User: How can a binder grip a sheet where greasy rings lie among histidines and charged side chains? My target is bacterial adenosylmethionine decarboxylase, and I have a 74-residue minibinder.

Target sequence: MAVLPPDRDSSRAPAPDGAGHAPQLAHGGAEWIIDARGCDADVLRDGARLAALFDRLIADLRLTPVAPAVWHRFPGPGGLTGFVVLAESHLACHTFPEHGSICVNVFCCRARADFDAAAVMAEELGATDTLVRRVDRAYAPAGTVLA

Starting binder: MDEEEYMDRMLLRRLLWMEEYLQSYLRELEREARGGGNSPELRREIAATKIIIKMIQIEIVMLRQQMREERRRR

The predicted pose of the binder on its target:
């Protein structure tokens, strides 16, 4: 039990072939990559604070978790890696306390114009610089996605 | 190298190291379970470790693909 929080409800179906909230089987979605720097290093080692970040992201982006998050602490600088499985995707973070930085990856089927990643990272982690990238993902085999 | 590429390379190195570390950690947990320590807490930790390894493997694939796509766009 030393490094990871307990996995309270670990049973879940495998990830579906589709991304996002559309009911289609094989289709693409958007991955959001949030890189934040200038974070408080102690916060980046704090599992409760990172769990609160996940709660905030899940609420703001209207994500649907199907199991509790799983966490692992790595030796040395004490960085944390967390994953929560969502109905059709996942939310992940990887902290680097030695650099004051965090990377968050989340699939969201819809852009949220009212979601301010920089504000969330500043409020939750003390981040002073946040870079947001969107990557469109095609999940289906090449022959399935016809232009 | 721009800042996005630097961050991606740093993350990739971390993910590769994390996978190797967690595979070794998992073997240690499985040895403990065989040695008579197979408590509910140990079983949950084994299951969680397996999930994290699988997610890291997926992220490595996705990150390598992302890095190839971003290089093409330059």
């Amino acid at each position: 039990m030393a490094v990871l929080p307990p996995d309270r409800d670990s049973s879940r179906a495998p990830a579906p072939d589709g991304a996002g909230h559309a009911p289609q089987l094989a289709h693409g979605g958007a991955e959001w990559i949030i890189d934040a720097r200038g974070c408080d290093a102690d916060v980046l080692r704090d599992g409760a604070r990172l769990a609160a970040l996940f709660d905030r992201l899940i609420a703001d982006l209207r994500l649907t978790p199907v199991a509790p998050a799983v966490w692992h602490r790595f030796p040395g600088p004490g960085g944390l890696t967390g994953f929560v499985v969502l109905a059709e995707s996942h939310l992940a973070c990887h902290t680097f306390p030695e650099h004051g930085s965090i990377c968050v990856n989340v699939f969201c089927c819809r852009a949220r114009a009212d979601f301010d990643a920089a504000a969330v990272m500043a409020e939750e982690l003390g981040a002073t610089d946040t870079l947001v990238r969107r990557v469109d993902r095609a999940y289906a085999p090449a022959g399935t996605v016809l232009a | 190298m721009d800042e996005e590429e630097y961050m991606d390379r740093m993350l990739l190195r971390r993910l590769l190291w994390m996978e190797e570390y967690l595979q070794s950690y998992l073997r240690e947990l499985e040895r403990e379970a065989r040695g008579g320590g197979n408590s509910p807490e140990l079983r949950r930790e084994i299951a969680a470790t397996k999930i994290i390894i699988k997610m890291i493997q997926i992220e490595i694939v996705m990150l390598r693909q992302q890095m190839r796509e971003e290089r093409r766009r330059r």

Model: It has to cover the nonpolar surface while leaving polar groups with partners or access to water. All structures and binding effects here are computed, not measured.

The binder's first helix lays Trp17, Met18 and Tyr21 against the target's Phe74 loop. Its second sets Ile52, Met55 and Ile56 on target Phe83, while binder Glu59 hydrogen-bonds to target His94. Salt bridges reach target Arg37 and Arg133. This design is the first running best.

User: How does E4R+E59F bind compared with it?

Model: It is predicted to bind far more weakly. Originally, binder Glu4 rests against target Arg133, and Glu59 against target Phe83 and His94. The variant cannot be placed reliably, so its contacts are unknown. Arginine may repel Arg133, and phenylalanine cannot keep the hydrogen bond to His94, but neither effect is isolated.

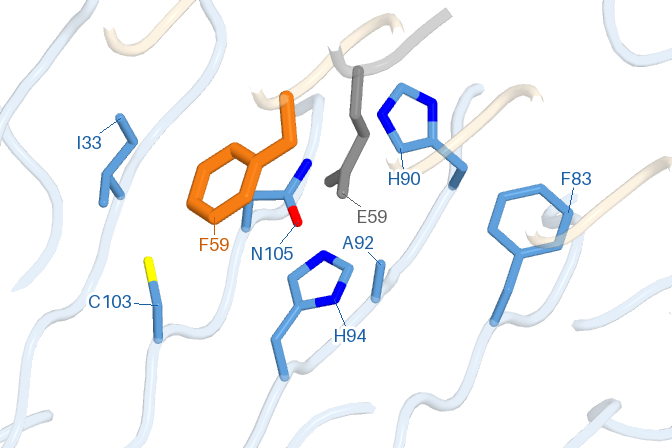
E59F near target Phe83, His90 and His94, with the old side chain gray, the new one orange and target residues blue. Throughout, dashed lines are the polar contacts of just the one model drawn; the text goes by what most predictions agree on, which may be fewer bonds.

User: Does L15E+Y21A, in the first helix, gain or lose affinity?

Model: It loses a great deal of predicted affinity. Binder Leu15 grazes target His94 in the running best, while Tyr21 covers target His72, Phe74 and Pro75. No trustworthy arrangement emerges for the variant. Removing the ring, adding a charge, or both could be responsible.

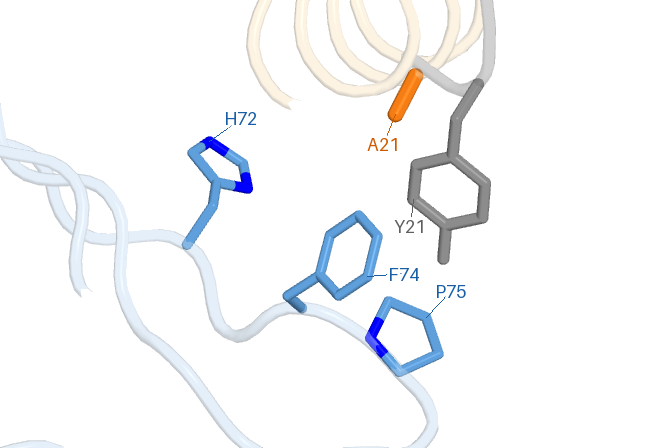
Y21A beside target His72, Phe74 and Pro75.

User: Is E4A+Q66R worth synthesizing for tighter binding?

Model: Likely yes: it is predicted to bind better and becomes the running best. Binder Gln66, in the second helix, only skims the target. Arg66 forms a salt bridge with target Glu31 and leans on Ile33, despite the target's positive Arg133 nearby. Binder Ala4 keeps the contact with Arg133, the binder shifts, and its Glu3 reaches target Leu131. The new charge pair plausibly helps, though the swaps are not tested separately.

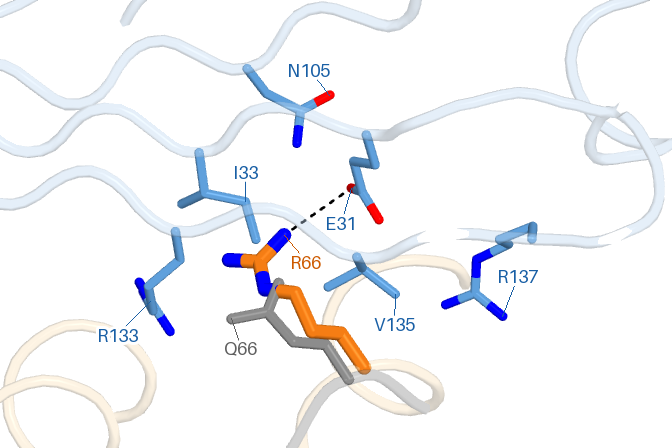
Q66R among target Glu31, Ile33 and Arg133.

User: How does L11I+M62L compare with the running best?

Model: Its modelled binding is weaker. Binder Leu11 touches target His94 and Cys103, whereas isoleucine keeps only Cys103, perhaps because branching nearer the backbone changes its reach. Binder position 62 makes only glancing contact before and after, but could also contribute.

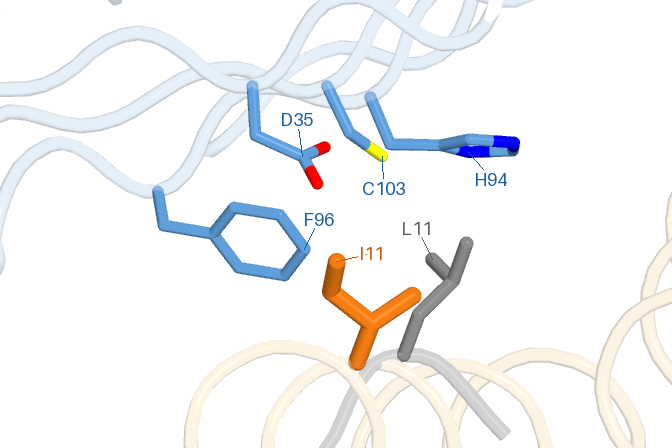
L11I near target His94, Phe96 and Cys103.

User: Does E59D gain or lose affinity?

Model: It loses affinity in the prediction. The binder's shorter acid hydrogen-bonds to target His90 instead of His94. The binder also shifts, taking its Glu3 off target Leu131 and its Leu11 off target Cys103. Since the charge is the same, glutamate's extra length seems to matter.

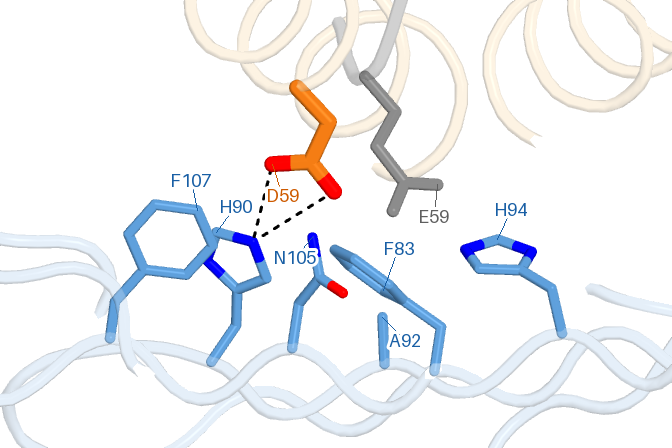
E59D with target Phe83, His90 and His94.

User: Is Y21G worth making for a tighter grip?

Model: No, it is expected to bind worse. Binder Tyr21 lies against target Phe74 and Pro75, and glycine holds no lasting contact. Binder Arg66 picks up target Val135, apparently too little to compensate. Glycine leaves the loop less covered and may also loosen the helix.

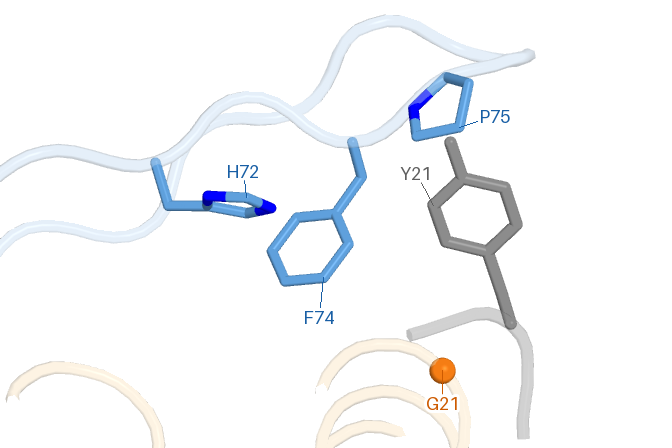
Y21G beside target His72, Phe74 and Pro75.

User: How does I51E, in the second helix, bind by comparison?

Model: It is predicted to bind about as the running best does, and is not kept. Binder Ile51 just brushes target Val70, and glutamate finds no stable partner. Elsewhere, binder Leu11 gains target Phe96 and binder Arg66 gains target Val135, without evident benefit. Position 51 looks peripheral.

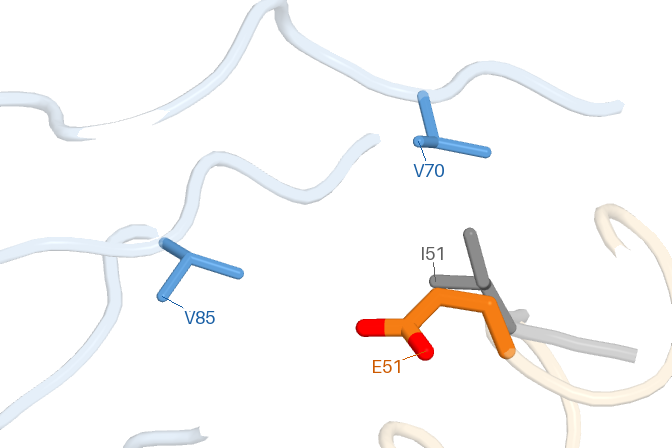
I51E near target Val70 and Val85.

User: Does L11A+L22V+M55Y gain or lose affinity?

Model: Computed affinity falls sharply. Binder Ala11 keeps target His94 but loses Cys103, and Val22 gives up leucine's hold on target His72 and Phe74. Binder Tyr55 retains target Phe83 and His90 and adds Leu25, Val85 and Ser89. The binder moves, its Glu59 gaining target His90 and Asn105 while its Glu3 and Ala4 leave target Leu131 and Arg133. Shrinking side chains on one helix while enlarging one on the other may upset the fit.

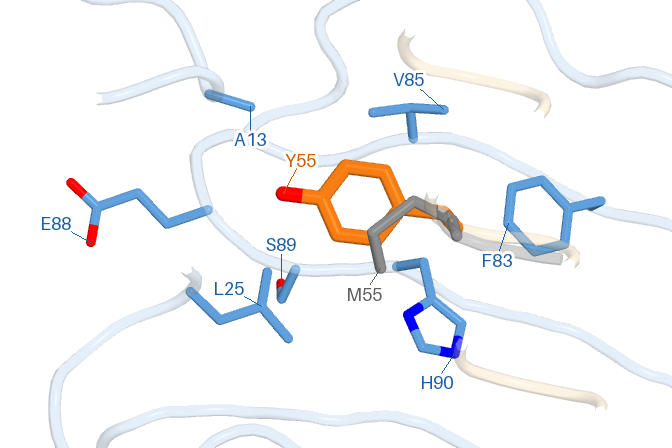
M55Y near target Leu25, Phe83, Val85 and His90, with the old binder superimposed on the new placement.

User: Is I52M worth synthesizing to improve binding?

Model: Likely yes: predicted binding improves, making this the running best. Binder Ile52 sits on target Val70 and Phe83, while methionine meets Val70, Trp71 and Thr81. Its longer, unbranched chain probably follows this stretch of sheet more easily.

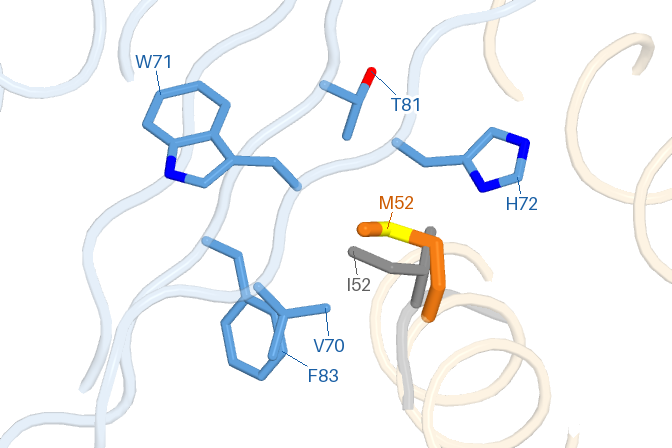
I52M among target Val70, Trp71, Thr81 and Phe83.

User: How does M55Y alone compare with that design?

Model: It binds more weakly in the model. Binder Met55 contacts target Phe83 and His90, and here tyrosine trades His90 for Val85. A rigid, bulky ring may suit this spot less well than an aliphatic chain.

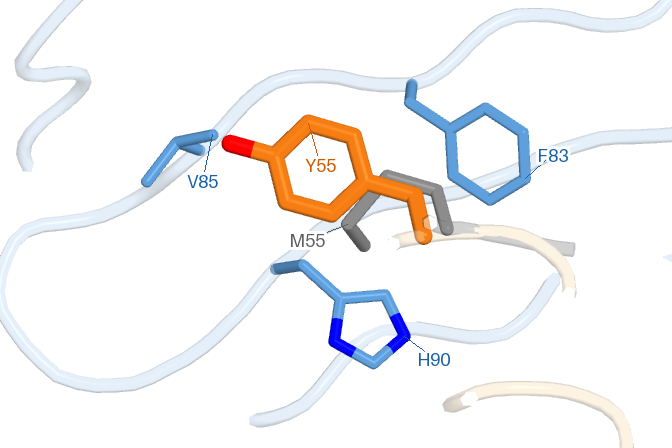
M55Y beside target Phe83, Val85 and His90.

User: Does A48K gain or lose affinity?

Model: Neither: predicted affinity is about the same, so the running best stands. Binder Ala48, in the second helix, hardly reaches target Val70. Lysine lies along it and hydrogen-bonds to the backbone of target Trp71, while binder Met52 gains target His72. The cost of immobilizing lysine may offset these additions.

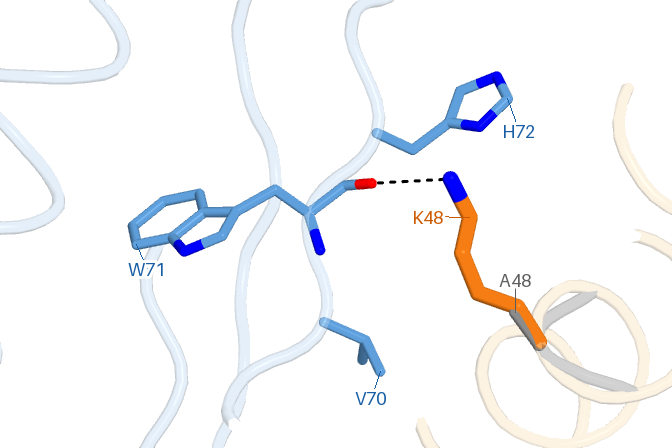
A48K near target Val70, Trp71 and His72, with the old binder overlaid on the new placement.

User: Is M18L worth making if I want tighter binding?

Model: No, it is predicted to bind worse. Binder Met18 touches target Phe74, and leucine touches both Phe74 and Thr81. The contacts do not explain the loss.

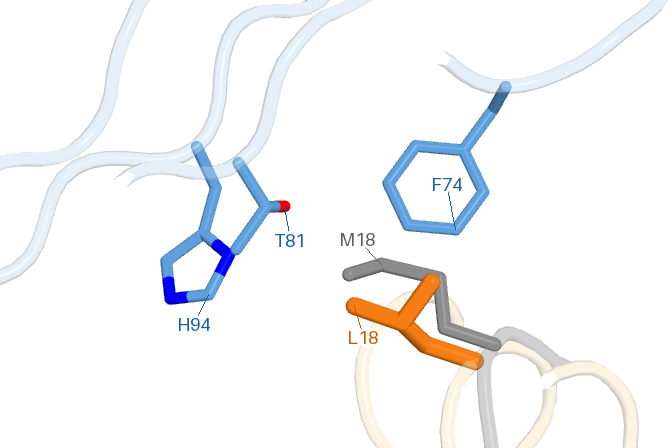
M18L with target Phe74, Thr81 and His94.

User: How does M18E bind compared with the running best?

Model: It is predicted to bind more tightly and is carried forward. Binder Glu18 keeps methionine's contact with target Phe74, rests on Thr81, and hydrogen-bonds to Thr81 and His94. Binder Met52 also gains target His72. Glutamate seems to suit this mixed surface, offering a carbon stem to the ring and a carboxylate to the polar groups.

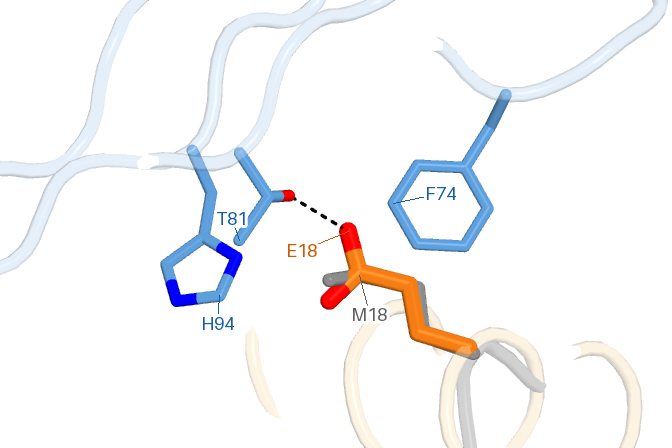
M18E with target Phe74, Thr81 and His94, the old binder superimposed on the new placement.

User: Does E18V+R44S gain or lose affinity?

Model: It suffers a large predicted loss. Binder Val18 still touches target Phe74 but lacks the hydrogen bonds to Thr81 and His94. Binder position 44, in the second helix, has no persistent target contact either way. That points toward position 18, although an indirect effect of R44S remains possible.

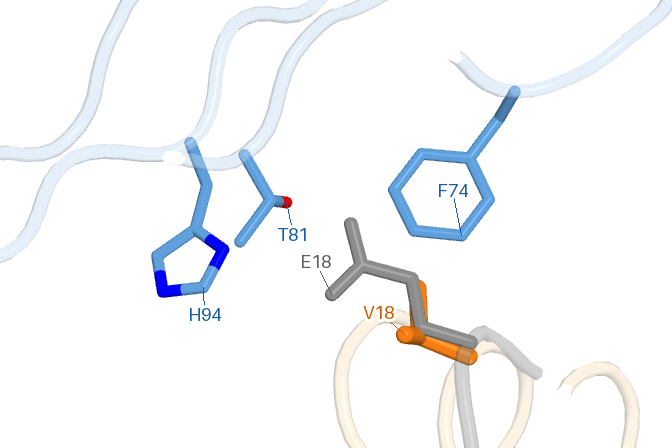
E18V beside target Phe74, Thr81 and His94.

User: Is I51L worth synthesizing for higher affinity?

Model: Probably not: modelled binding looks unchanged, and the swap is left out. Binder Ile51 now has no consistent contact, and leucine only grazes target Val70. This again suggests a tolerant edge position.

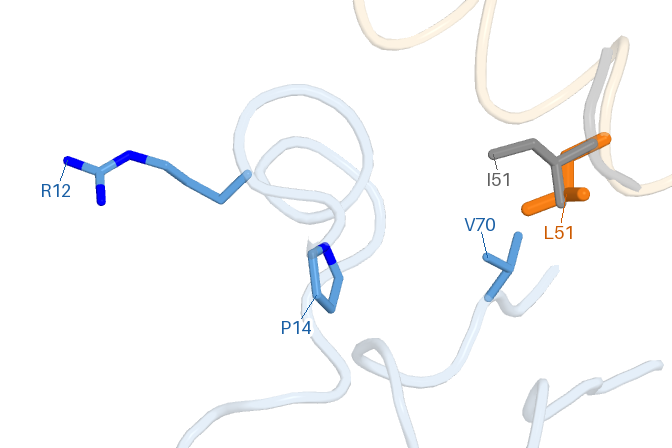
I51L near target Arg12, Pro14 and Val70.

User: How does A48K+M55L+M62N compare with the running best?

Model: Its computed binding is tighter, so all three second-helix swaps are kept. Binder Lys48 again goes beyond alanine's light touch, resting on target Val70 and bonding to the Trp71 backbone. Leu55 preserves methionine's contacts with target Phe83 and His90, while Asn62 drops the contact Met62 has with His90. A48K alone is neutral on an earlier design, so the gain may come from the other swaps or the combination. The contacts cannot settle which.

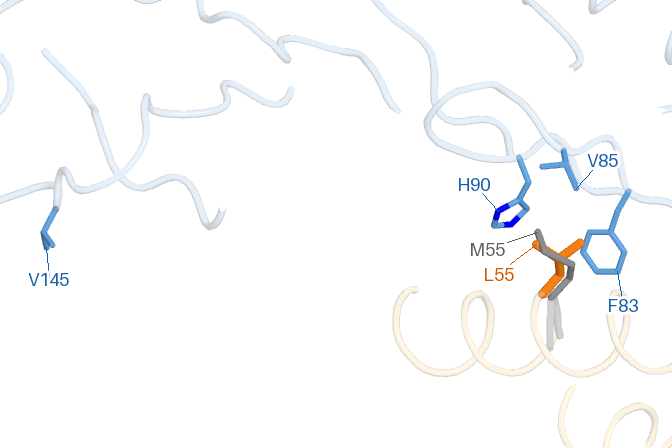
M55L among target Phe83, Val85 and His90.

User: Does A4E+E18L gain or lose affinity?

Model: It is expected to lose a great deal. Binder Glu4 keeps alanine's contact with target Arg133 and adds Leu131. Binder Leu18 retains only target Phe74, giving up the hydrogen bonds to Thr81 and His94. Binder Trp17 also leaves target Pro75, and binder Glu59 leaves target Phe83. The missing bonds fit the other trials at position 18, though A4E may share the blame.

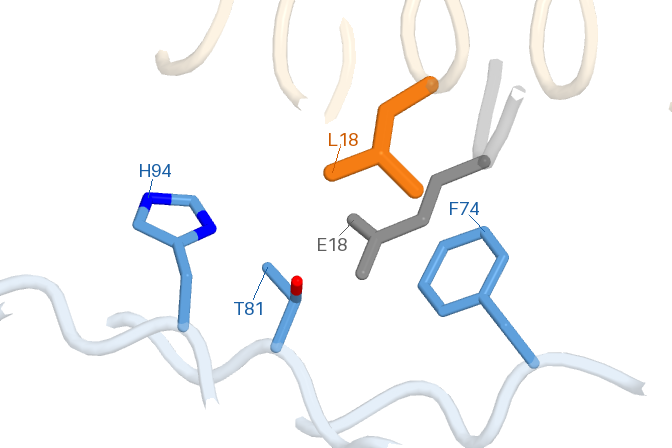
E18L with target Phe74, Thr81 and His94.

User: Which design is best overall?

Model: The one carrying E4A+M18E+A48K+I52M+M55L+M62N+Q66R. It is predicted to bind far better than the start, and its interface is modelled with confidence.

Final binder: MDEAEYMDRMLLRRLLWEEEYLQSYLRELEREARGGGNSPELRREIAKTKIMIKLIQIEIVNLRQRMREERRRR

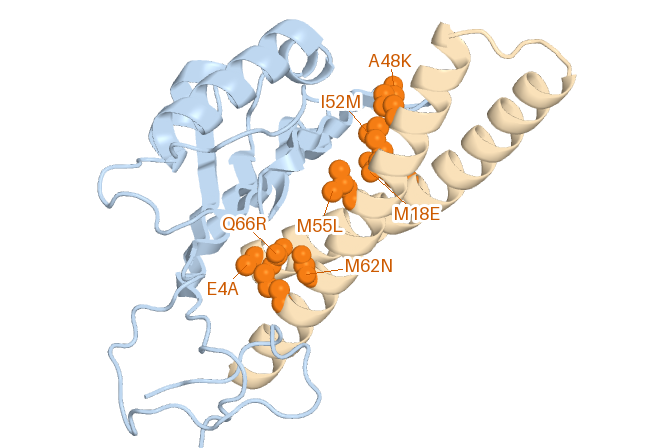
The whole final complex, with the target pale blue, the binder pale orange and side chains that differ from the start as orange spheres.

User: What does this target want from a binder?

Model: The predictions favor nonpolar cover around well-placed glutamates. Binder Glu18 bonds to target Thr81 and His94 and does better than the hydrophobic alternatives tried. Binder Glu59 also reaches His94, and does better than the shorter aspartate.

Around them, the favored binder has Trp17 and Tyr21 on target Phe74 and Pro75, Leu22 on target His72 and Phe74, and Leu11 on target His94 and Cys103. Its second helix covers target Phe83 with flexible Met52 and aliphatic Leu55 and Ile56. Binder Arg66 pairs with target Glu31, while binder Glu3, Asp8 and Glu70 meet the target's arginines. Binder position 51 tolerates change, and lysine at 48 offers little alone.

The predictions argue against replacing either central glutamate, stripping the ring from binder position 21 or putting tyrosine at 55. Less certainly, since those swaps come only in combinations, they also discourage altering the binder's leucines at 11 and 22.